Binding a small protein to the mycobacterial lipoprotein LpqN

The binder covered a patch of LpqN built from a sheet, a helix and the loops around them. The sheet offered Val98, Thr112 and Val114, with Arg100, Glu118 and Gln196 as polar neighbours. The helix presented Asp132, Gln136, Gln139 and Leu140, while the loops supplied Leu90, Ile95, Leu167 and Arg173.

Target sequence: MDSRTVRRRVLAATAVLAATLVPSCTRVVDDARAVAAVPGAPFGSYASADACTPVDSELADVPPPRGAAADIEPVLRIPRPEGWKRVTALDSGAIRYVMRNEGLATGGITPTAVVTLESHRGELSPREFFADQRRQVMQLGVTDLTLTDTTLCGLPAVRGHYMSPLLGTAAPRRADLLSAVMVSEGTTYGVAVTVQSADERDPEYQRDSAQILDGFQMLPPGSR

Starting binder, a 63-residue minibinder: MLDEEELERLRKLKPGEEIVLVRNPDYTITARASSVKDGRKRYLFHVETKDGSPFTVIVRIEA

Modelled complex:
Amino acid sequence: MDSRTVRRRVLAATAVLAATLVPSCTRVVDDARAVAAVPGAPFGSYASADACTPVDSELADVPPPRGAAADIEPVLRIPRPEGWKRVTALDSGAIRYVMRNEGLATGGITPTAVVTLESHRGELSPREFFADQRRQVMQLGVTDLTLTDTTLCGLPAVRGHYMSPLLGTAAPRRADLLSAVMVSEGTTYGVAVTVQSADERDPEYQRDSAQILDGFQMLPPGSR
Amino acid sequence: MLDEEELERLRKLKPGEEIVLVRNPDYTITARASSVKDGRKRYLFHVETKDGSPFTVIVRIEA
Repeated sequence: MDSRTVRRRVLAATAVLAATLVPSCTRVVDDARAVAAVPGAPFGSYASADACTPVDSELADVPPPRGAAADIEPVLRIPRPEGWKRVTALDSGAIRYVMRNEGLATGGITPTAVVTLESHRGELSPREFFADQRRQVMQLGVTDLTLTDTTLCGLPAVRGHYMSPLLGTAAPRRADLLSAVMVSEGTTYGVAVTVQSADERDPEYQRDSAQILDGFQMLPPGSR
Repeated sequence: MLDEEELERLRKLKPGEEIVLVRNPDYTITARASSVKDGRKRYLFHVETKDGSPFTVIVRIEA
């Protein structure tokens, strides 16, 4: 028990153990902080259609739920590559859009893209929003989580992937994720676009998921 | 769309606990909750449809 010699080396070894215990806090966390380096303008919408990434796929509207306050929420549009078909049975306040590509099905699993929207009264900074999201995603049991700071239509965003956990009889699958945040009229809106497949290495899946995630749009309320 | 009984079951869901939240002829939703630290809880849904492939999604439902 060499705790005193190990104290300088335990501080170094403790720091090494702390460093090994923080692999989850390394590049991913630092990349999230890089998003917070967007100019220090007041909270509000920074989104512009000119800042959205153009893609070759047709853009589909992501409508609000029936009876929702459509003119208050961000405008959402999703690229829909050839072969992807809208599914409406699960449309709700939280799940705003589902589409699937049966032509890319593998082993009875059809690639699926899902748009979710959340709202929170008050103005969360992007750092606060994404830190809370990451913490809860980890608590849900995902593995191999990688998130990189980016922008969407000029908004703060994260892009990455994870492996979904076992849930009931569900097998783990790769999920590709884009999430962005907008503050509008004192409300913080968070969008997430999740694309998943059992065969994430399929080049056609990779191309389609990249178009969906690269070309997704989140714009201020009332945008054309 | 969740009814009030289903929402109440979500509110009571302990972190890491799983339930069959919805079961009807068209689809089944199984749910797991994150921890409730500041009242902004997220859920992992596993959705199985009668005629379609299953998928998972992470949602925030107002508590």

All structures and outcomes here were computed, and no affinity was measured. Each mutant was made from, and compared with, the best design so far, called the reference. Changes always refer to binder residues.

1. L21E came out behind the starting design in the prediction. Position 21, on the binder's first strand, had no lasting contact with LpqN as either leucine or glutamate. Hydrogen bonds to the target's Gln136 were rearranged elsewhere, but the contacts offered no clear explanation. Leucine was kept.

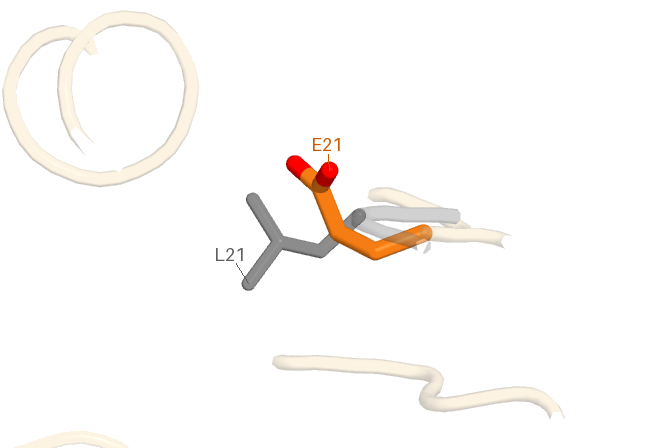
The L21E site, with no target residue near enough to draw; in the close-ups the old side chain is gray, the new one orange and the target blue. Only one of the repeated predictions is pictured each time, with dashes for its possible hydrogen bonds; the text follows the consensus of the predictions, so the two can differ.

2. T56Y finished about level with the reference. On the binder's fourth strand, Thr56 had hydrogen-bonded to the target's Gln196 through both backbone and side chain. Tyrosine kept the backbone bond, lay against the target's Ser164, Leu167 and Arg173, and bonded to the main chain of Pro165, Ala170 and Ala171. This wider reach brought no predicted advantage, and threonine stayed.

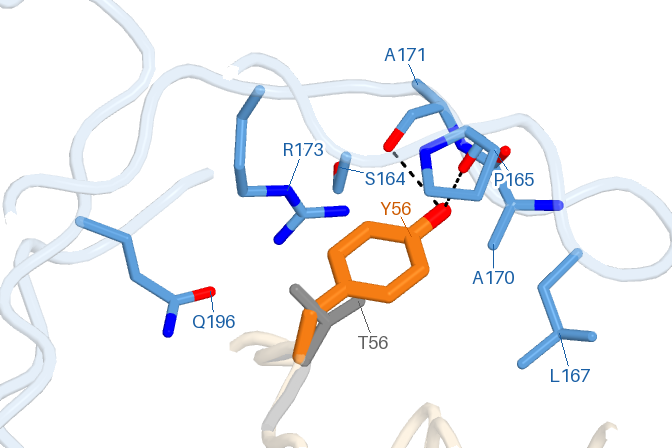
T56Y among target residues Ser164, Pro165, Leu167, Ala170, Ala171, Arg173 and Gln196.

3. F55S fell far behind in the prediction. Phe55, also on the fourth strand, had rested on the target's Leu90, Val98, Thr112 and Val114, a largely nonpolar bed well suited to an aromatic ring. Serine only grazed its surroundings, the binder shifted, and its Tyr27 lost hold of the target's Leu90. The ring had probably served as an anchor, and it was retained.

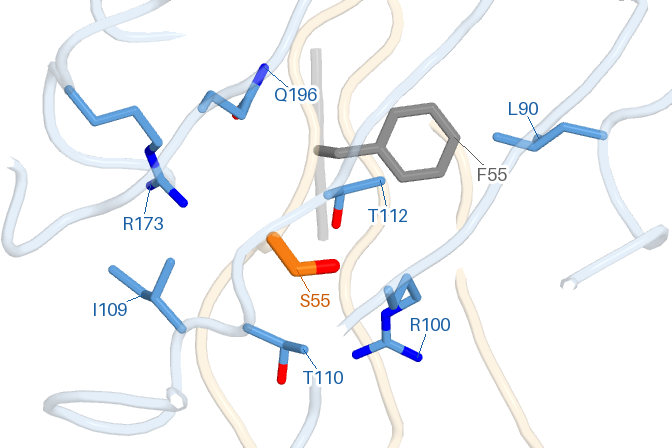
F55S with target residues including Leu90, Arg100, Thr112 and Gln196.

4. P54S came out ahead in the prediction. Pro54, early in the fourth strand, had leaned on the target's Ile109. Serine gave up that contact and formed a backbone hydrogen bond with the target's Arg173, although the binder's Ser53 lost its bond to the main chain of Thr110. Removing the proline ring may have let the strand settle more comfortably against LpqN. This mutant became the reference.

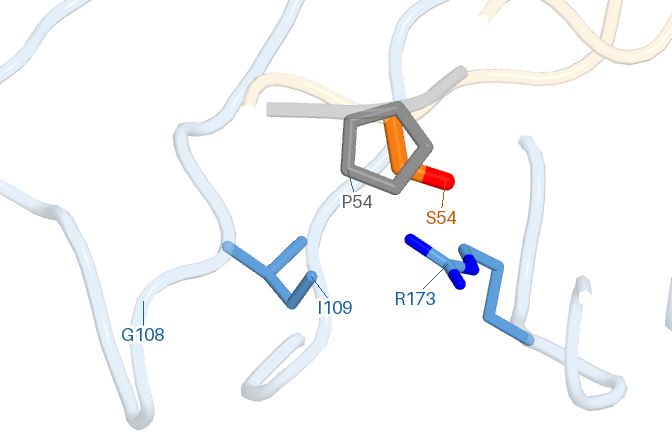
P54S beside target residues Gly108, Ile109 and Arg173.

5. L2F/I19F/S35P was predicted to trail the new reference. Positions 2 and 19 had no persistent target contact before or after. In a binder loop, Ser35 had hydrogen-bonded to the target's Gln139 through backbone and side chain, whereas proline, lacking both a hydroxyl and an amide hydrogen, merely rested against it. That loss was a plausible cause, though the new phenylalanines could also have disturbed the fold. None of the changes was kept.

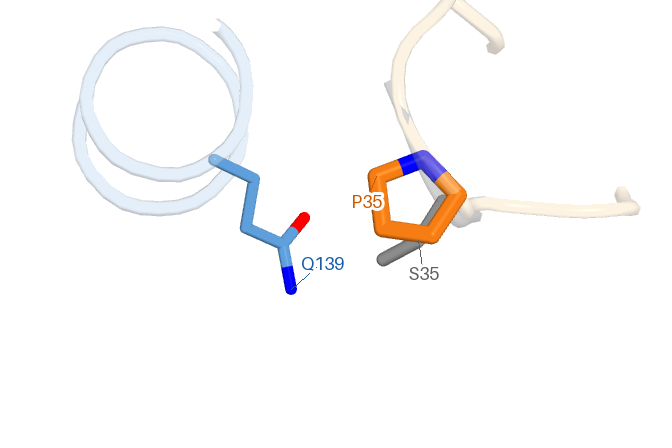
S35P next to the target's Gln139.

6. K41Y also came out behind in the prediction. The binder's loop residue Lys41 had only brushed the target's Gln136, and tyrosine found no stable partner. The binder's Ser34 lost its hydrogen bond to Gln136, and Arg42 traded a backbone bond to it for a side-chain one. Similar shifts appeared in mutants that fared differently, so they explained little. Lysine remained.

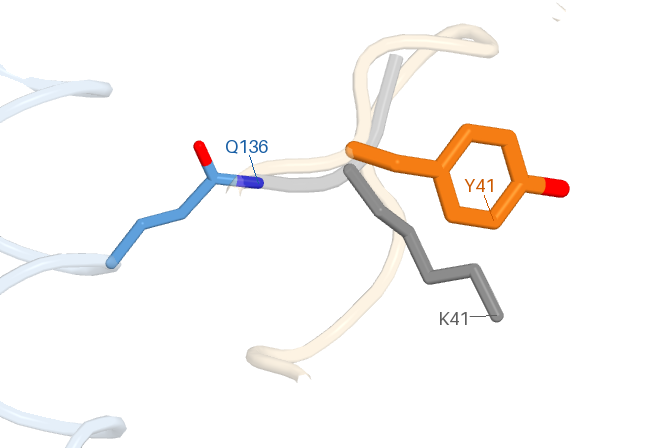
K41Y near the target's Gln136.

7. With V36S/F45Y/S53D, the prediction moved ahead of the reference. Ser53, on the fourth strand, had hydrogen-bonded to the target's Arg100. Aspartate made this a salt bridge, taking over from the binder's Asp51, and also lay against the target's Ile109 and Thr110, bonding to the latter's backbone and side chain. On the third strand, Phe45 had scarcely met the target's Leu167, whereas Tyr45 settled against Ile95. In the loop, Ser36 touched the target's Gln136 more lightly than valine had. A carboxylate suited the positive and hydrogen-donating groups around position 53, but no change was tested alone, so the credit stayed with the set. All three were carried into the new reference.

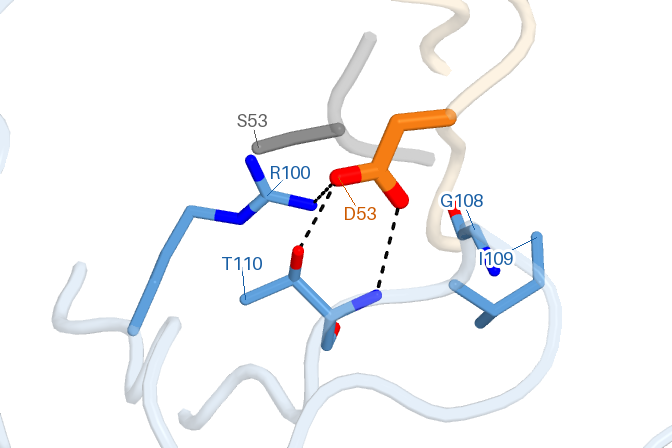
S53D with target residues Arg100, Gly108, Ile109 and Thr110.

8. E18T/A33E/Y45P landed far behind in the prediction. The binder's Glu18 had lain against the target's Leu167, Ala33 had grazed Leu140, and Tyr45 had met Ile95. None of the replacements held a contact. The binder moved, its Thr30 leaving the target's Leu167 and its Arg32 leaving Leu140. Proline may have broken the third strand's backbone pairing, and glutamate would be a poor neighbour for a leucine, but these effects could not be separated. The set was dropped.

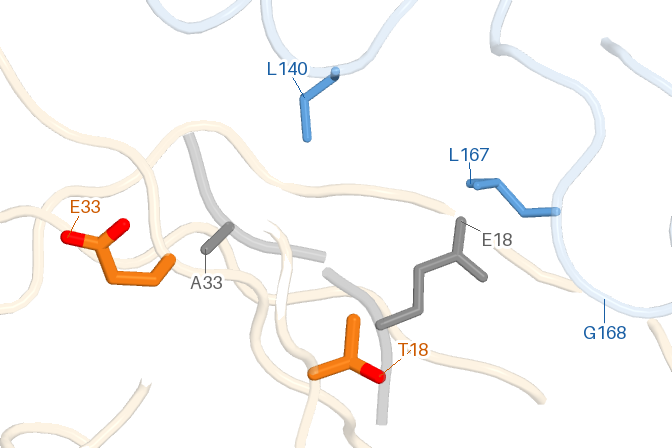
E18T and A33E with target residues Leu140, Leu167 and Gly168.

9. E8K/Y43F/T56F roughly matched the reference in the prediction. Position 8, in the binder's helix, stayed clear of LpqN, and position 43, on the third strand, skimmed the target's Leu140 with either ring. Phe56 lost threonine's side-chain bond to the target's Gln196, kept the backbone bond, and spread over Tyr162, Ser164, Arg173, Ala175 and Gln196. As with tyrosine, broader contact at this position came without a gain, and the reference stood.

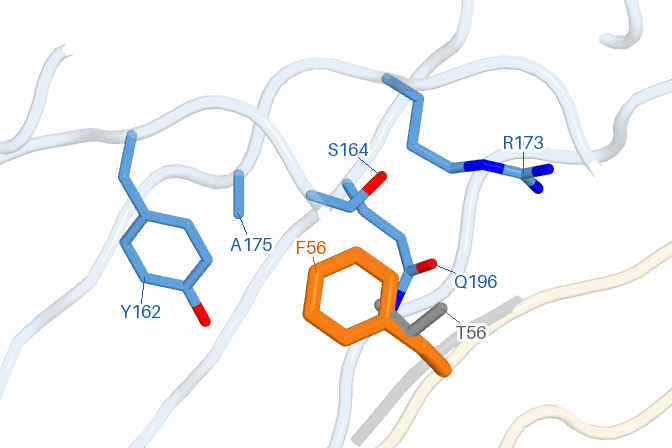
T56F against target residues Tyr162, Ser164, Arg173, Ala175 and Gln196.

10. Y43F on its own came out about even. The slight contact with the target's Leu140 persisted, and the rest of the interface was undisturbed. The tyrosine hydroxyl therefore seemed to contribute little to predicted binding. The change was not adopted.

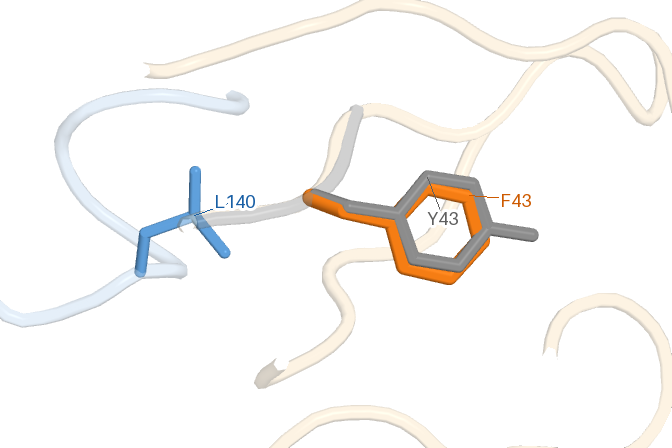
Y43F near the target's Leu140.

11. H46Y/T56F/A63V was likewise level in the prediction. On the third strand, Tyr46 covered the target's Leu167 and Ala170, as histidine had. Phe56 again replaced a side-chain hydrogen bond with broad packing, and the terminal position 63 remained away from LpqN. Elsewhere, the binder's Glu18, Thr30 and Arg32 stopped packing against the target's Leu167, while Val57 reached Ile95 and Arg60 reached His120. Gains and losses may have cancelled, and the reference was unchanged.

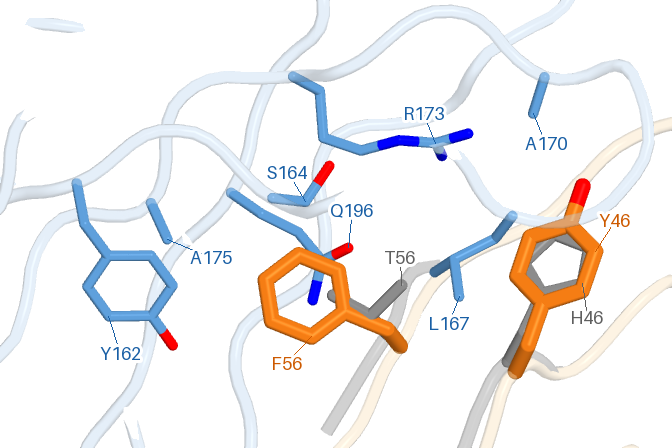
T56F and H46Y with target residues including Tyr162, Leu167, Ala170, Arg173 and Gln196.

12. R42Q/Y43M/L44V came out far behind in the prediction. The binder's Arg42, just before the third strand, had formed salt bridges with the target's Glu118 and Asp132, lain along Gln133 and Gln136, and hydrogen-bonded to Gln136. Leu44 had nestled among the target's Leu140, Pro165 and Leu167, while Tyr43 was peripheral. The mutant could not be placed reliably on LpqN, so its contacts were unknown. Losing the charge and shortening the hydrophobic side chain were both likely liabilities, although neither was isolated. The set was discarded.

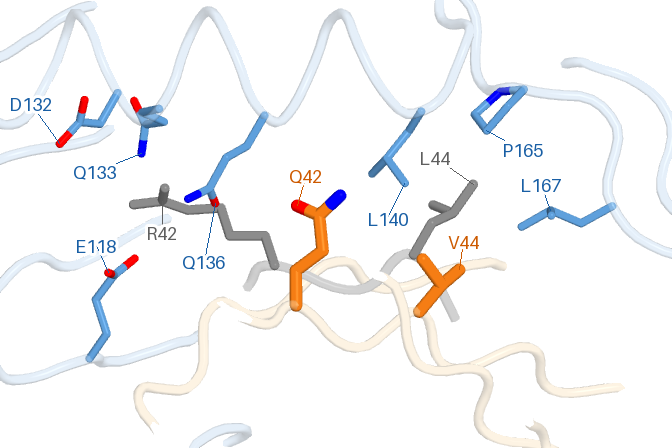
R42Q and L44V with target residues including Glu118, Asp132, Gln136, Leu140 and Leu167.

13. T30V left the prediction essentially where it was. On the binder's second strand, threonine and valine both rested against the target's Leu167. The two are nearly alike in shape, which suggested that the contact depended more on bulk than on the hydroxyl. Threonine was kept.

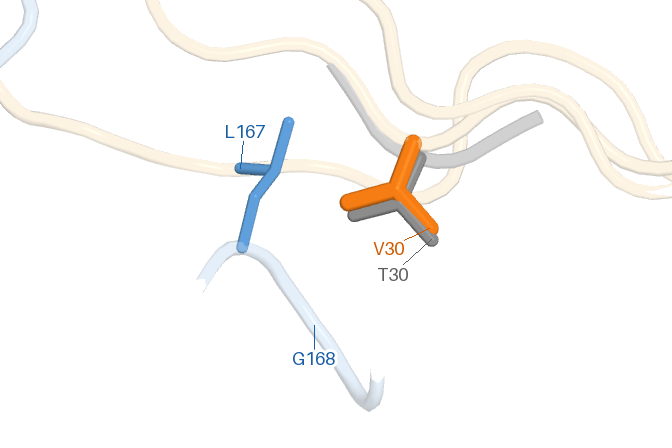
T30V beside target residues Leu167 and Gly168.

14. For E18M/R42H/V47N, the prediction dropped far behind the reference. Met18 preserved the contact with the target's Leu167, and Asn47 still met Leu90, though as a polar group where valine had offered a nonpolar one. His42 continued to touch and hydrogen-bond to the target's Gln136, but the salt bridges to Glu118 and Asp132 were gone. The binder's Asp38 also came close to the like-charged Asp132, and its Arg32 and Ser35 lost hydrogen bonds. Histidine, shorter and mostly neutral, was probably a poor substitute at this acidic patch. Both mutants lacking Arg42 fared badly, though each carried other changes. This set was also dropped.

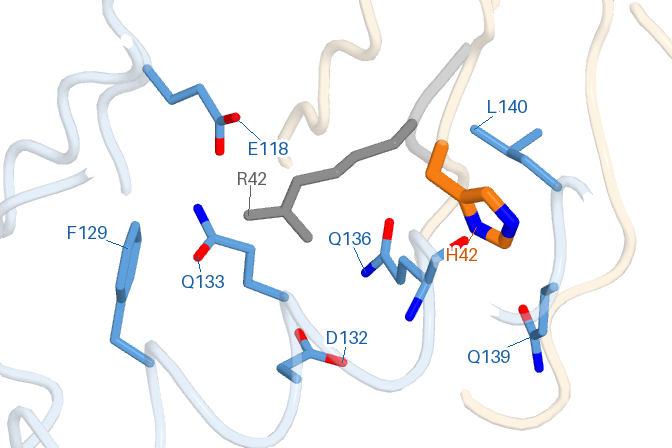
R42H with target residues including Glu118, Asp132, Gln133 and Gln136.

15. T56F alone finished level with the reference. The ring again met the target's Tyr162, Ser164, Arg173, Ala175 and Gln196, giving up threonine's side-chain bond to Gln196. The backbone bond survived, as it had with every residue tried here, and may have mattered more than the side chain. Threonine stayed.

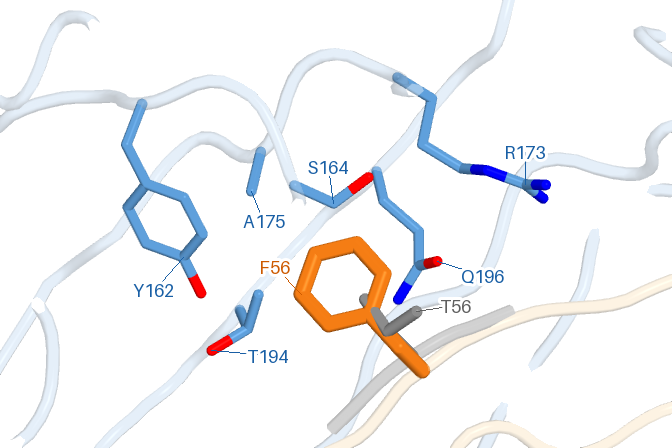
T56F with target residues Tyr162, Ser164, Arg173, Ala175, Thr194 and Gln196.

The best design overall was mutant 7, which carried V36S/F45Y/S53D/P54S. It came out ahead of the starting binder, and its interface was predicted with confidence.

Final sequence: MLDEEELERLRKLKPGEEIVLVRNPDYTITARASSSKDGRKRYLYHVETKDGDSFTVIVRIEA

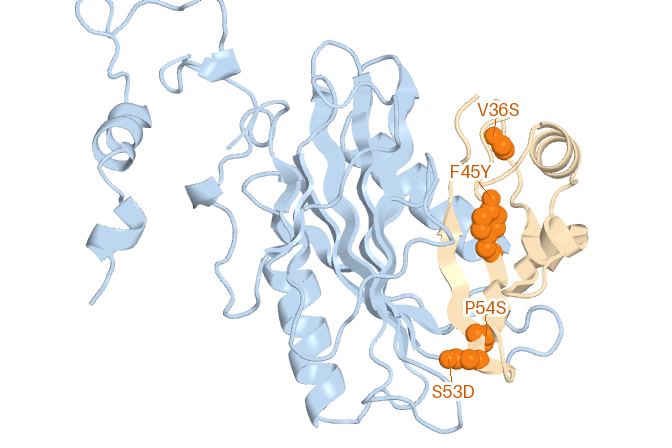
The final complex, with LpqN pale blue, the binder pale orange and the side chains that differ from the start shown as orange spheres.

For this surface of LpqN, the predictions favored a large hydrophobic ring at binder position 55, over the target's Leu90, Thr112 and Val114, and serine rather than proline at 54, near Arg173. On evidence from combined changes, they also favored arginine at 42 for the target's Glu118 and Asp132, aspartate at 53 for Arg100 and Thr110, leucine at 44 for Leu140 and Leu167, tyrosine at 45 for Ile95, and a hydrogen-bonding serine at 35 for Gln139. Aromatic rings at 56, phenylalanine at 43 and valine at 30 were tolerated without benefit. The predictions argued against serine at 55, glutamate at 21 and tyrosine at 41 and, less directly, against proline at 35 or 45 and the loss of the positive charge at 42.